We begin with an antibody Fv, modelled against a PH domain-containing protein from Bacillaceae, with its loops resting on a helical stretch of the target and the loops nearby.

The target sequence was: MNMFDSIKDTIENAGFGRKGIMKRYINTFSDNNLEKDEKLLGVAAPSDKPTKLLFVTDKKMCFYHMAASDQSNDLKVQNEEVTSCDVNSNNGLAELTITTTKGNITINKVPEQTADQIKDIIEKISQK

The starting design was: VH: QVQLVQSGAEVKKPGASVKVSCKASGYTFTDYYMHWVRQAPGQGLEWMGRINPSNGKTKYAPRLQDRVTMTRDTSTSTVYMELSSLRSEDTAVYYCARDILKGSDAMDVWGQGTTVTVSS VL: DVVMTQSPLSLPVTLGQPASISCKSSQSEDDEYLKFFLNWFQQRPGQSPRRLIYKGSNRASGVPDRFSGSGSGTDFTLKISRVEAEDVGVYYCMQSLYDPTTFGQGTRLEIK

Co-folded model of the target and the binder:
């Protein structure tokens, strides 16, 4: 599975009327949150709302409310702080749970294929 | 008071380059994108691109991306727009406008404009 | 590129009467979020553009309450409830959801 497939799939899976805002949020994150040489490897969002997005880079994972001006509920962890990633699927949608030393990141209603792609990315990061 | 003050009018020949400055004051320079928008005589507004002053990253309009360069100097709170290989159709008023980095409060403050005239 | 199409392009209005300007997006499908990135600007003769409306319907600071913005999906409207002499100028809509940011062609408002 190509590491960039989750980014494309998350845009396509946003559904009718939401692809534009999803692209906007991914671009905004990339423009403002990536350091020099840092690569965005994956993106996950709930299939029904682009309210909070998971971004996985080669350095960190960020679970951010992109519509809010307030950052108080945003979570950022270094990749080294991630201990496991679990996908629990039902009817083509999944709960993606990332266990970290700072608590869990849980995203519901992620398309199963995207959740599996994110899990694969996290496992490859951990082998380093 | 939030202000964007642009450099003065320029007259250039075809094939030359122009560099217009936009000095920001009254706010945290690195919290806002700076956009450049131009307006040919009697015409509408054309978006040229934007720069994030905190990291220097840019996005350019596809029509102009081969000829436009935007830079910033955080020590002077100044953004620059350089347009190369000038043509007569580049004759326009050039505006800078700020836009908050996160949100949708686009282009709330504009500079006074800089007239660039390209004539042979 | 997303094309924003304004109508009318020329709008002669009698003082004290209402004015209405339409702005339509070329995006072929309804977009739930475009309204939050839809802005209106006024450019008086000889001046820089000035923001009137942001997020589709919010008046910018210092903008009189006779200006209002509305719309959703791909169709948006700027209304002036009672036109005053100072309202003469060109009005632009702008979308910033999609890159590149794009403006409408402008609507020239004149007193007849």
């Amino acid at each position: 599975m190509n590491m960039f497939d989750s980014i494309k799939d998350t845009i396509e899976n946003a559904g009718f009327g939401r692809k534009g805002i999803m692209k906007r949020y991914i671009n905004t994150f990339s423009d403002n949150n990536l350091e020099k040489d840092e690569k965005l490897l994956g993106v996950a969002a709930p299939s029904d709302k682009p309210t909070k997005l998971l971004f996985v880079t080669d350095k960190k994972m960020c679970f951010y409310h992109m519509a809010a001006s307030d950052q108080s509920n945003d979570l950022k962890v270094q990749n080294e702080e991630v201990t496991s990633c679990d996908v629990n699927s039902n009817n083509g949608l999944a709960e993606l749970t990332i266990t970290t030393t700072k608590g869990n990141i849980t995203i519901n209603k992620v398309p199963e294929q995207t959740a599996d792609q994110i899990k694969d990315i996290i496992e490859k990061i951990s082998q380093k | 008071q939030v202000q964007l003050v642009q450099s003065g009018a320029e007259v250039k020949k075809p094939g030359a380059s122009v560099k217009v400055s936009c000095k920001a004051s009254g706010y945290t320079f690195t919290d806002y994108y700076m956009h450049w928008v131009r307006q040919a005589p009697g015409q509408g507004l054309e978006w040229m691109g934007r720069i994030n002053p905190s990291n220097g990253k840019t996005k350019y309009a596809p029509r102009l991306q081969d000829r436009v360069t935007m830079t910033r100097d955080t020590s002077t709170s100044t953004v620059y727009m350089e347009l190369s290989s000038l043509r007569s159709e580049d004759t326009a008023v050039y505006y800078c406008a700020r836009d908050i980095l996160k949100g949708s409060d686009a282009m709330d403050v504009w500079g006074q404009g800089t007239t660039v005239t390209v004539s042979s | 590129d997303v094309v924003m199409t304004q109508s009318p392009l020329s709008l002669p209005v009698t003082l004290g009467q209402p004015a209405s300007i339409s702005c339509k997006s070329s995006q072929s499908e309804d977009d739930e979020y475009l309204k939050f990135f839809l802005n209106w600007f006024q450019q008086r003769p000889g001046q820089s553009p000035r923001r009137l409306i942001y997020k589709g319907s919010n008046r910018a600071s210092g903008v009189p309450d006779r200006f209002s913005g509305s719309g959703s999906g791909t169709d948006f409207t700027l209304k002036i409830s009672r036109v005053e002499a100072e309202d003469v100028g060109v009005y632009y809509c702008m979308q910033s959801l999609y890159d590149p940011t794009t403006f409408g062609q402008g609507t020239r408002l004149e007193i007849k």

Every structure and verdict on binding here came from computation, and none from measurement. I'll mark antibody residues HC for heavy chain and LC for light chain, numbered sequentially along each; unmarked residues are the target's.

At the start, the light chain lay across Phe16, Arg18, Gly20, Ile21 and Arg24. The second HC loop met Asp31 and Asn32, while HC Lys102 formed a salt bridge with Asp74. Each new design was built on the best so far, which I'll call the working design.

The first design changed LC Ser96, whose backbone hydrogen-bonded to Arg24, to Glu. Applied to the starting design, this substitution was predicted to be binding-neutral. The glutamate kept that bond, presumably because a backbone contact depends little on the side chain.

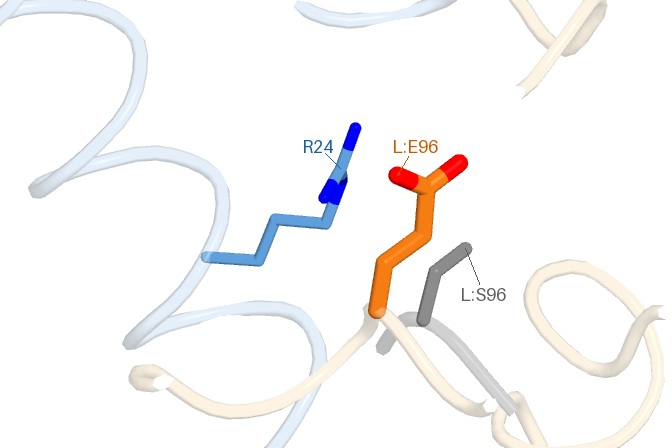
LC Ser96 to Glu beside Arg24, with the old side chain gray, the new one orange and the target blue. Dashes in these pictures mark polar contacts in a single prediction; some don't hold up in repeat predictions, and the text doesn't count them.

Next, LC Tyr98, which lay against Gly20, became Gln. Given this substitution, the antibody was expected to bind no differently. Glutamine only grazed Gly20, suggesting that the ring's contact was dispensable here.

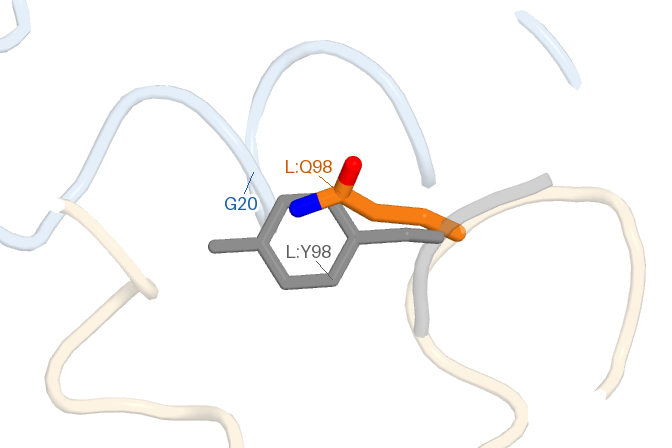
LC Tyr98 to Gln, with the target's Gly20.

The following design paired LC Glu29 to Asp, against Phe16, with LC Asn58 to Val, which had no lasting contact. In the prediction, the pair left binding about as tight. The shorter acid still reached Phe16 and the valine stayed unengaged, though HC Lys57 lost a backbone bond to the target's Leu34.

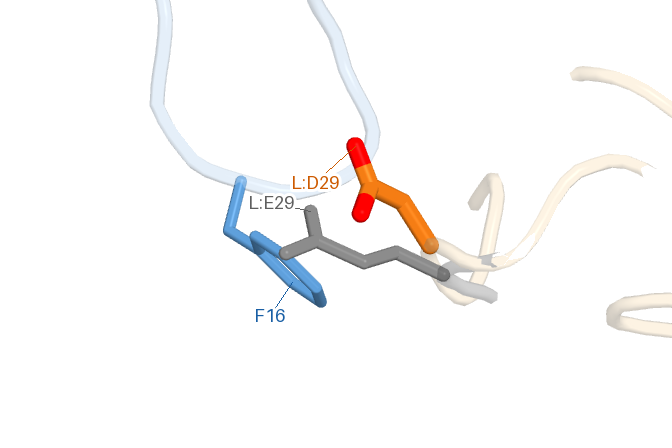
LC Glu29 to Asp, with the target's Phe16.

Then came HC Ala106 to Gly and LC Thr101 to Tyr, where neither old residue steadily touched the target. Carrying both, the antibody was predicted to be a stronger binder, and it became the working design. The tyrosine hydrogen-bonded to Arg24, while the glycine made no steady contact. Tyrosine's longer reach is a plausible reason, but neither substitution was tried alone.

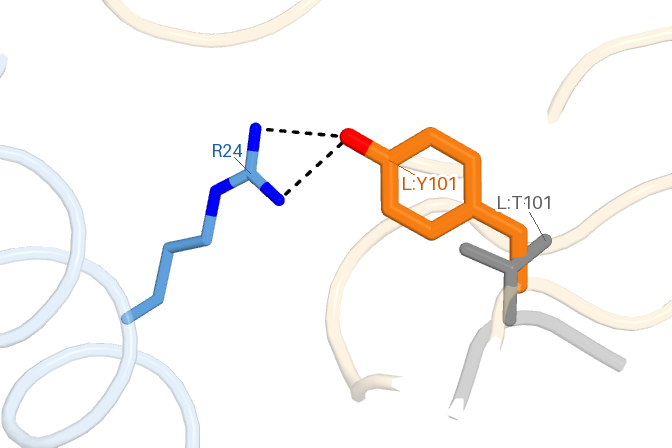
LC Thr101 to Tyr, with the target's Arg24.

HC Asn52, which hydrogen-bonded to Asn32, was changed to Arg. Applied to the working design, this was computed to disfavor binding heavily. No reliable pose emerged, so I can only suggest that a long, charged side chain fitted poorly where a compact amide had served.

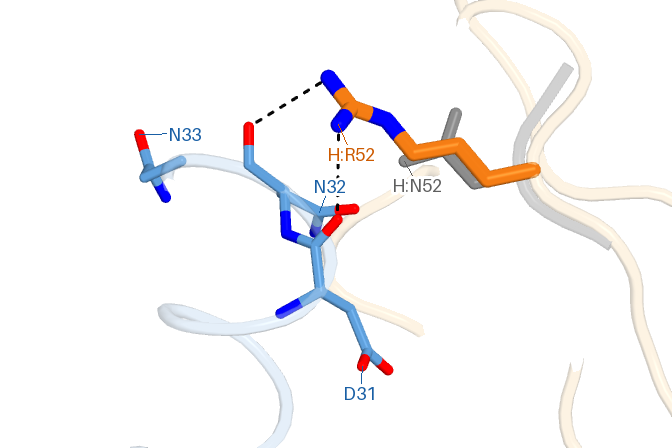
HC Asn52 to Arg, with the target's Asp31, Asn32 and Asn33.

Another design combined HC Gly103 to Thr with LC Tyr33 to Trp. The glycine's backbone had bonded to Arg24, and the tyrosine had rested against Arg18, Ile21 and Pro50. Given both, the antibody was expected to bind worse. Threonine now met Ala68 and Ser69, HC Ser104 picked up a bond to Arg24, and tryptophan added Thr51. Losing the glycine's bond or flexibility may have mattered, though the larger ring could equally be responsible.

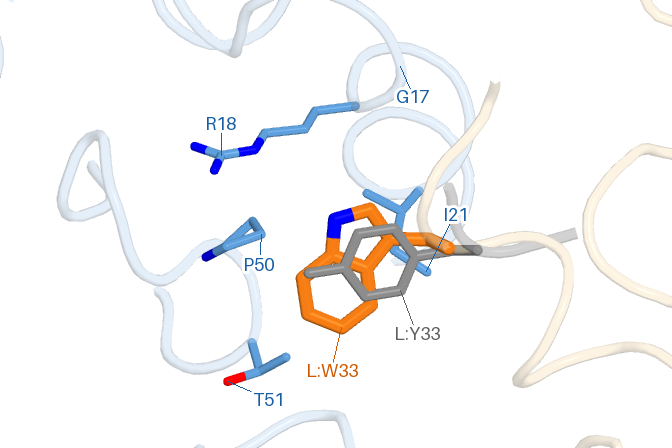
LC Tyr33 to Trp, with the target's Arg18, Ile21, Pro50 and Thr51.

LC Asp30, which leaned on Phe16, was then lengthened to Glu. This probably left the modelled binding just as tight. The glutamate only brushed Phe16 and Gly17, so close packing there seemed to count for little.

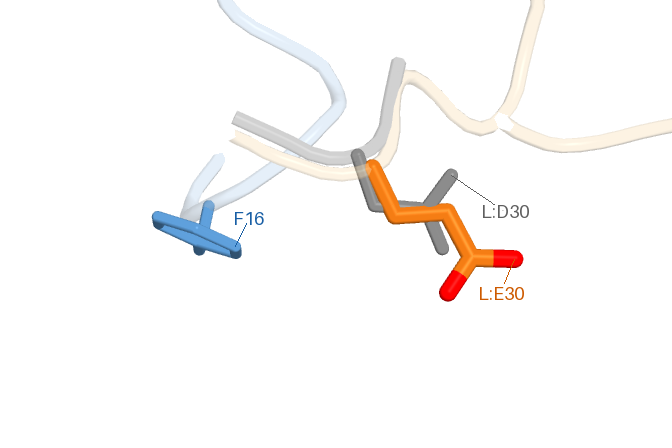
LC Asp30 to Glu, with the target's Phe16.

That same LC Asp30 went to Ile alongside HC Asn55 to Lys, where the asparagine had hydrogen-bonded to the backbone of the target's Asp31. Carrying these, the antibody was predicted to be weaker than the working design. Lysine lay against Asn32 and formed a salt bridge with Glu35, while isoleucine skimmed Phe16 and Gly17. Perhaps the bridge could not repay the lost backbone bonds, including that from HC Lys57 to Leu34, but the two substitutions cannot be separated.

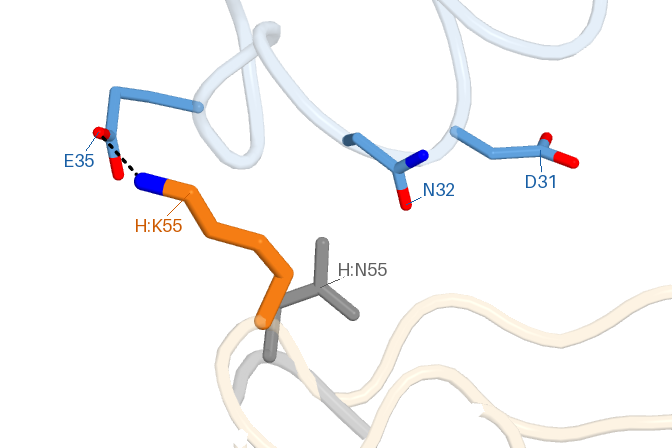
HC Asn55 to Lys, with the target's Asp31, Asn32 and Glu35.

Next were HC Lys57 to Tyr and LC Asp31 to Leu. The lysine had bonded to the backbones of Ser30 and Leu34 and touched the target's Asp31; the aspartate had grazed Gly17 and Gly20. Together they were computed to be binding-neutral. Tyrosine kept only the Asp31 contact, and leucine grazed Gly17. Elsewhere, LC Tyr101 and LC Glu32 lost hydrogen bonds while HC Lys102 gained bonds to Arg24 and Ala68, so gains and losses may have cancelled.

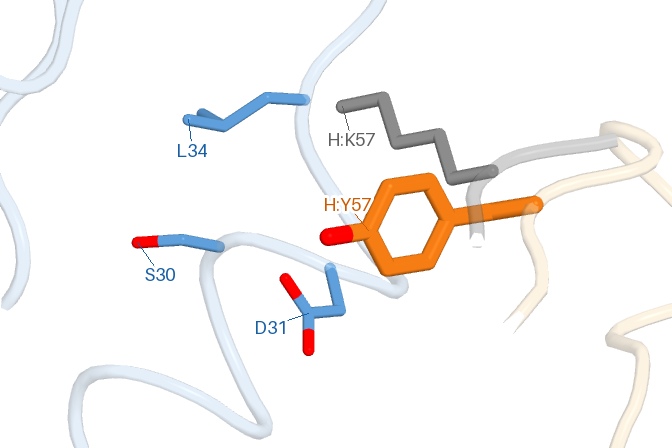
HC Lys57 to Tyr, with the target's Ser30, Asp31 and Leu34.

LC Glu29, still against Phe16, was then changed to Val. Given this substitution, the antibody was expected to bind better, and it was carried forward. Valine itself hardly touched Phe16 and Gly17, but HC Ile100 and HC Asp105 now engaged Ser69, and LC Phe37 reached Tyr25. The antibody may have settled differently, since the local contacts did not explain the gain.

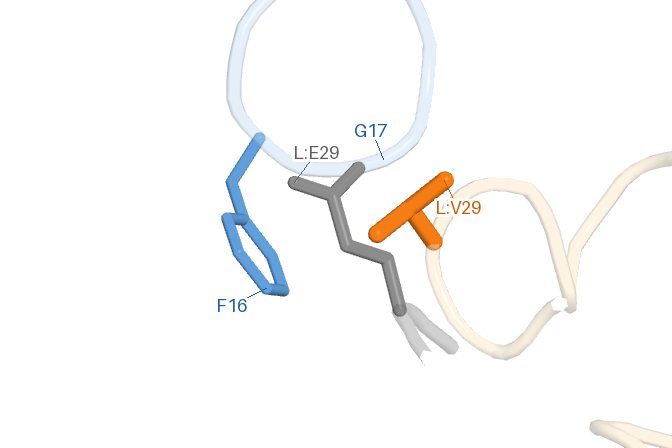
LC Glu29 to Val near the target's Phe16 and Gly17, with the old binder laid onto the new pose.

The next design joined LC Asp30 to Leu with LC Leu97 to Glu. The aspartate now only skirted Gly17, Arg18 and Lys19, whereas LC Leu97 nestled against Ile21 and Arg24 and bonded to the latter through its backbone. In the prediction, the pair left the antibody binding far less tightly. No dependable pose was found. I suspect the cost of placing a charge against hydrophobic Ile21, although LC position 30 may have contributed.

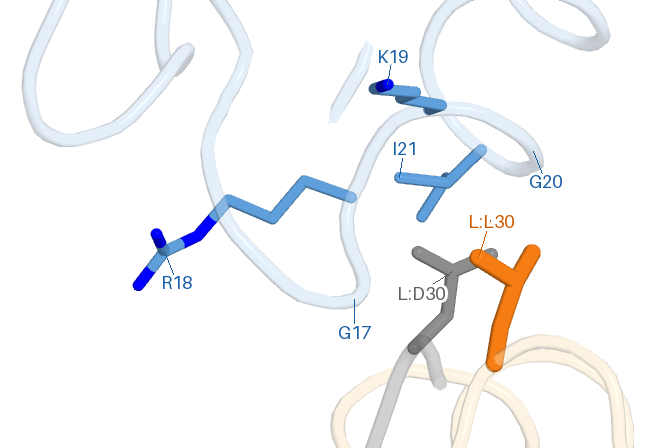
LC Asp30 to Leu, with the target's Gly17 through Ile21.

HC Leu101 to Val was then combined with LC Tyr98 to His. The leucine had held Asn32 by packing and a backbone bond, and the tyrosine had covered Gly20. Carrying both, the antibody was predicted to be a much weaker binder. Valine kept the packing without the bond, histidine made no steady contact, and the first LC loop shifted its contacts. Because glutamine had been tolerated at LC position 98, the lost bond is a tempting explanation, but histidine need not behave like glutamine.

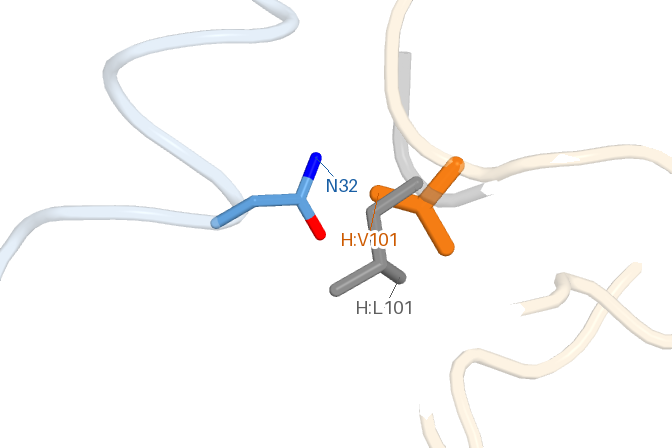
HC Leu101 to Val, with the target's Asn32.

HC Ser104, which had no steady partner, became Val. Applied to the working design, this was computed to favor binding, and it was kept. Valine settled against Ala67 and Ser69, and HC Lys102 traded a bond to the Asp70 backbone for one to Ala68. A small, branched hydrophobic group probably filled space beside this target loop, outweighing a lost bond from LC Lys55 to Ala67.

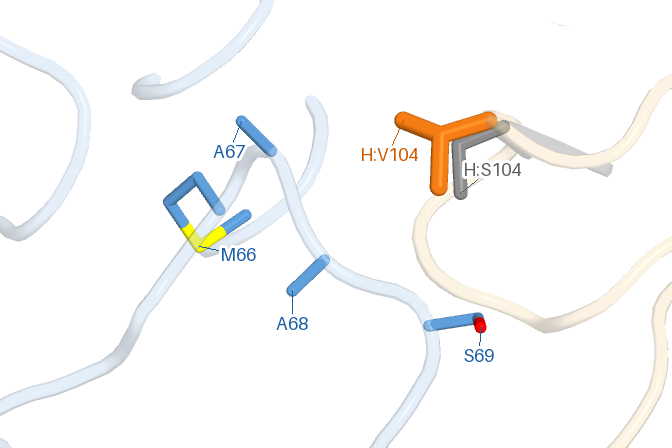
HC Ser104 to Val, with the target's Met66, Ala67, Ala68 and Ser69.

Then HC Lys102 was changed to Met. Besides its salt bridge with Asp74, the lysine had lain along Met66, bonded to the backbones of His65 and Ala68, and held Arg24 through its own backbone. Given methionine, the antibody was expected to bind far worse. It had no trustworthy pose. Methionine offers similar length without the charged amino group, which suggests that this group anchored the loop.

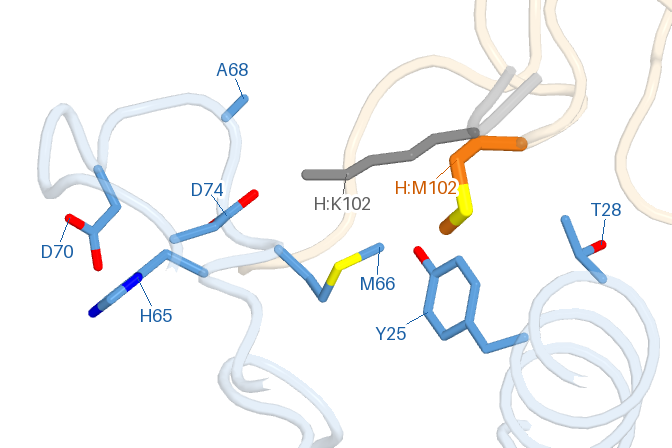
HC Lys102 to Met, with target residues including His65, Met66, Ala68 and Asp74.

LC Val29, by now without steady contact, was returned to Glu. This probably left the modelled binding just as tight, so valine stayed. Glutamate made no steady contact either, though LC Glu32 regained contacts with Gly17 and Arg18. Valine's earlier advantage apparently depended on the surrounding design.

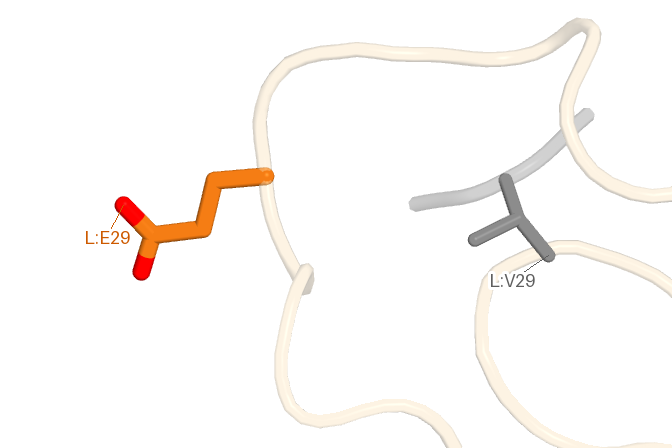
LC Val29 to Glu, with the old binder laid onto the new pose and no target residue close enough to draw.

LC Phe37, whose ring lay against Ile21, Arg24 and Tyr25, was changed to Val. Carrying this, the antibody was predicted to be far weaker than the working design. Valine held none of those contacts, most likely because it was too short to reach the helix.

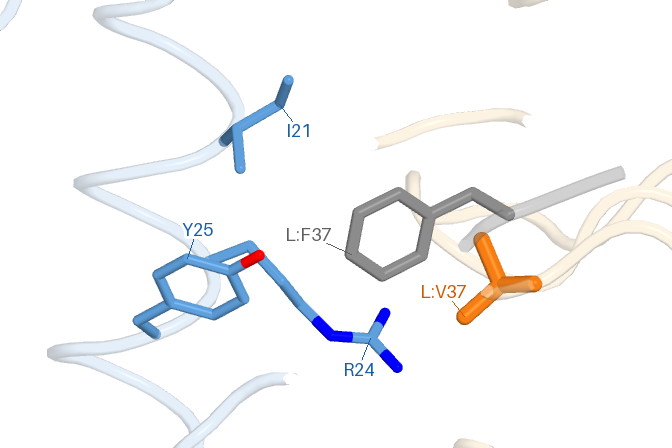
LC Phe37 to Val, with the target's Ile21, Arg24 and Tyr25.

The best design of the series therefore carried HC Ser104 to Val, HC Ala106 to Gly, LC Glu29 to Val and LC Thr101 to Tyr. It was predicted to bind far better than the start, with a confidently modelled interface.

Its sequence was: VH: QVQLVQSGAEVKKPGASVKVSCKASGYTFTDYYMHWVRQAPGQGLEWMGRINPSNGKTKYAPRLQDRVTMTRDTSTSTVYMELSSLRSEDTAVYYCARDILKGVDGMDVWGQGTTVTVSS VL: DVVMTQSPLSLPVTLGQPASISCKSSQSVDDEYLKFFLNWFQQRPGQSPRRLIYKGSNRASGVPDRFSGSGSGTDFTLKISRVEAEDVGVYYCMQSLYDPYTFGQGTRLEIK

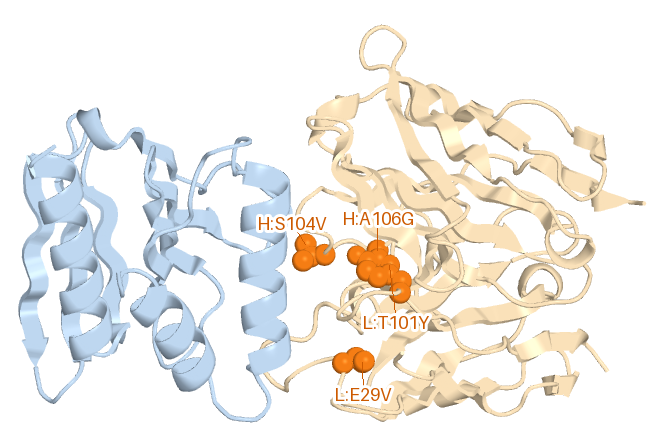
The whole final complex, with the target pale blue, the binder pale orange and side chains that differ from the start as orange spheres.

So what did this target want? Along the helix bearing Ile21, Arg24 and Tyr25, the predictions favored an aromatic ring at LC 37 and probably a hydrophobic side chain at LC 97, with LC Tyr101 and nearby backbones hydrogen-bonding to Arg24. Between His65 and Asp74, they favored a positively charged lysine at HC 102 and a compact hydrophobic residue at HC 104. Around Asp31 and Asn32, they favored a small amide at HC 52 and, on the weaker evidence of paired substitutions, keeping HC Asn55 and HC Leu101. The same caution applied to keeping HC Gly103 beside Arg24.

LC positions 29 and 96 were more forgiving. The things to avoid, by these predictions, were shrinking LC Phe37, removing the charge of HC Lys102, putting a bulky arginine at HC 52 and, probably, setting an acid against Ile21.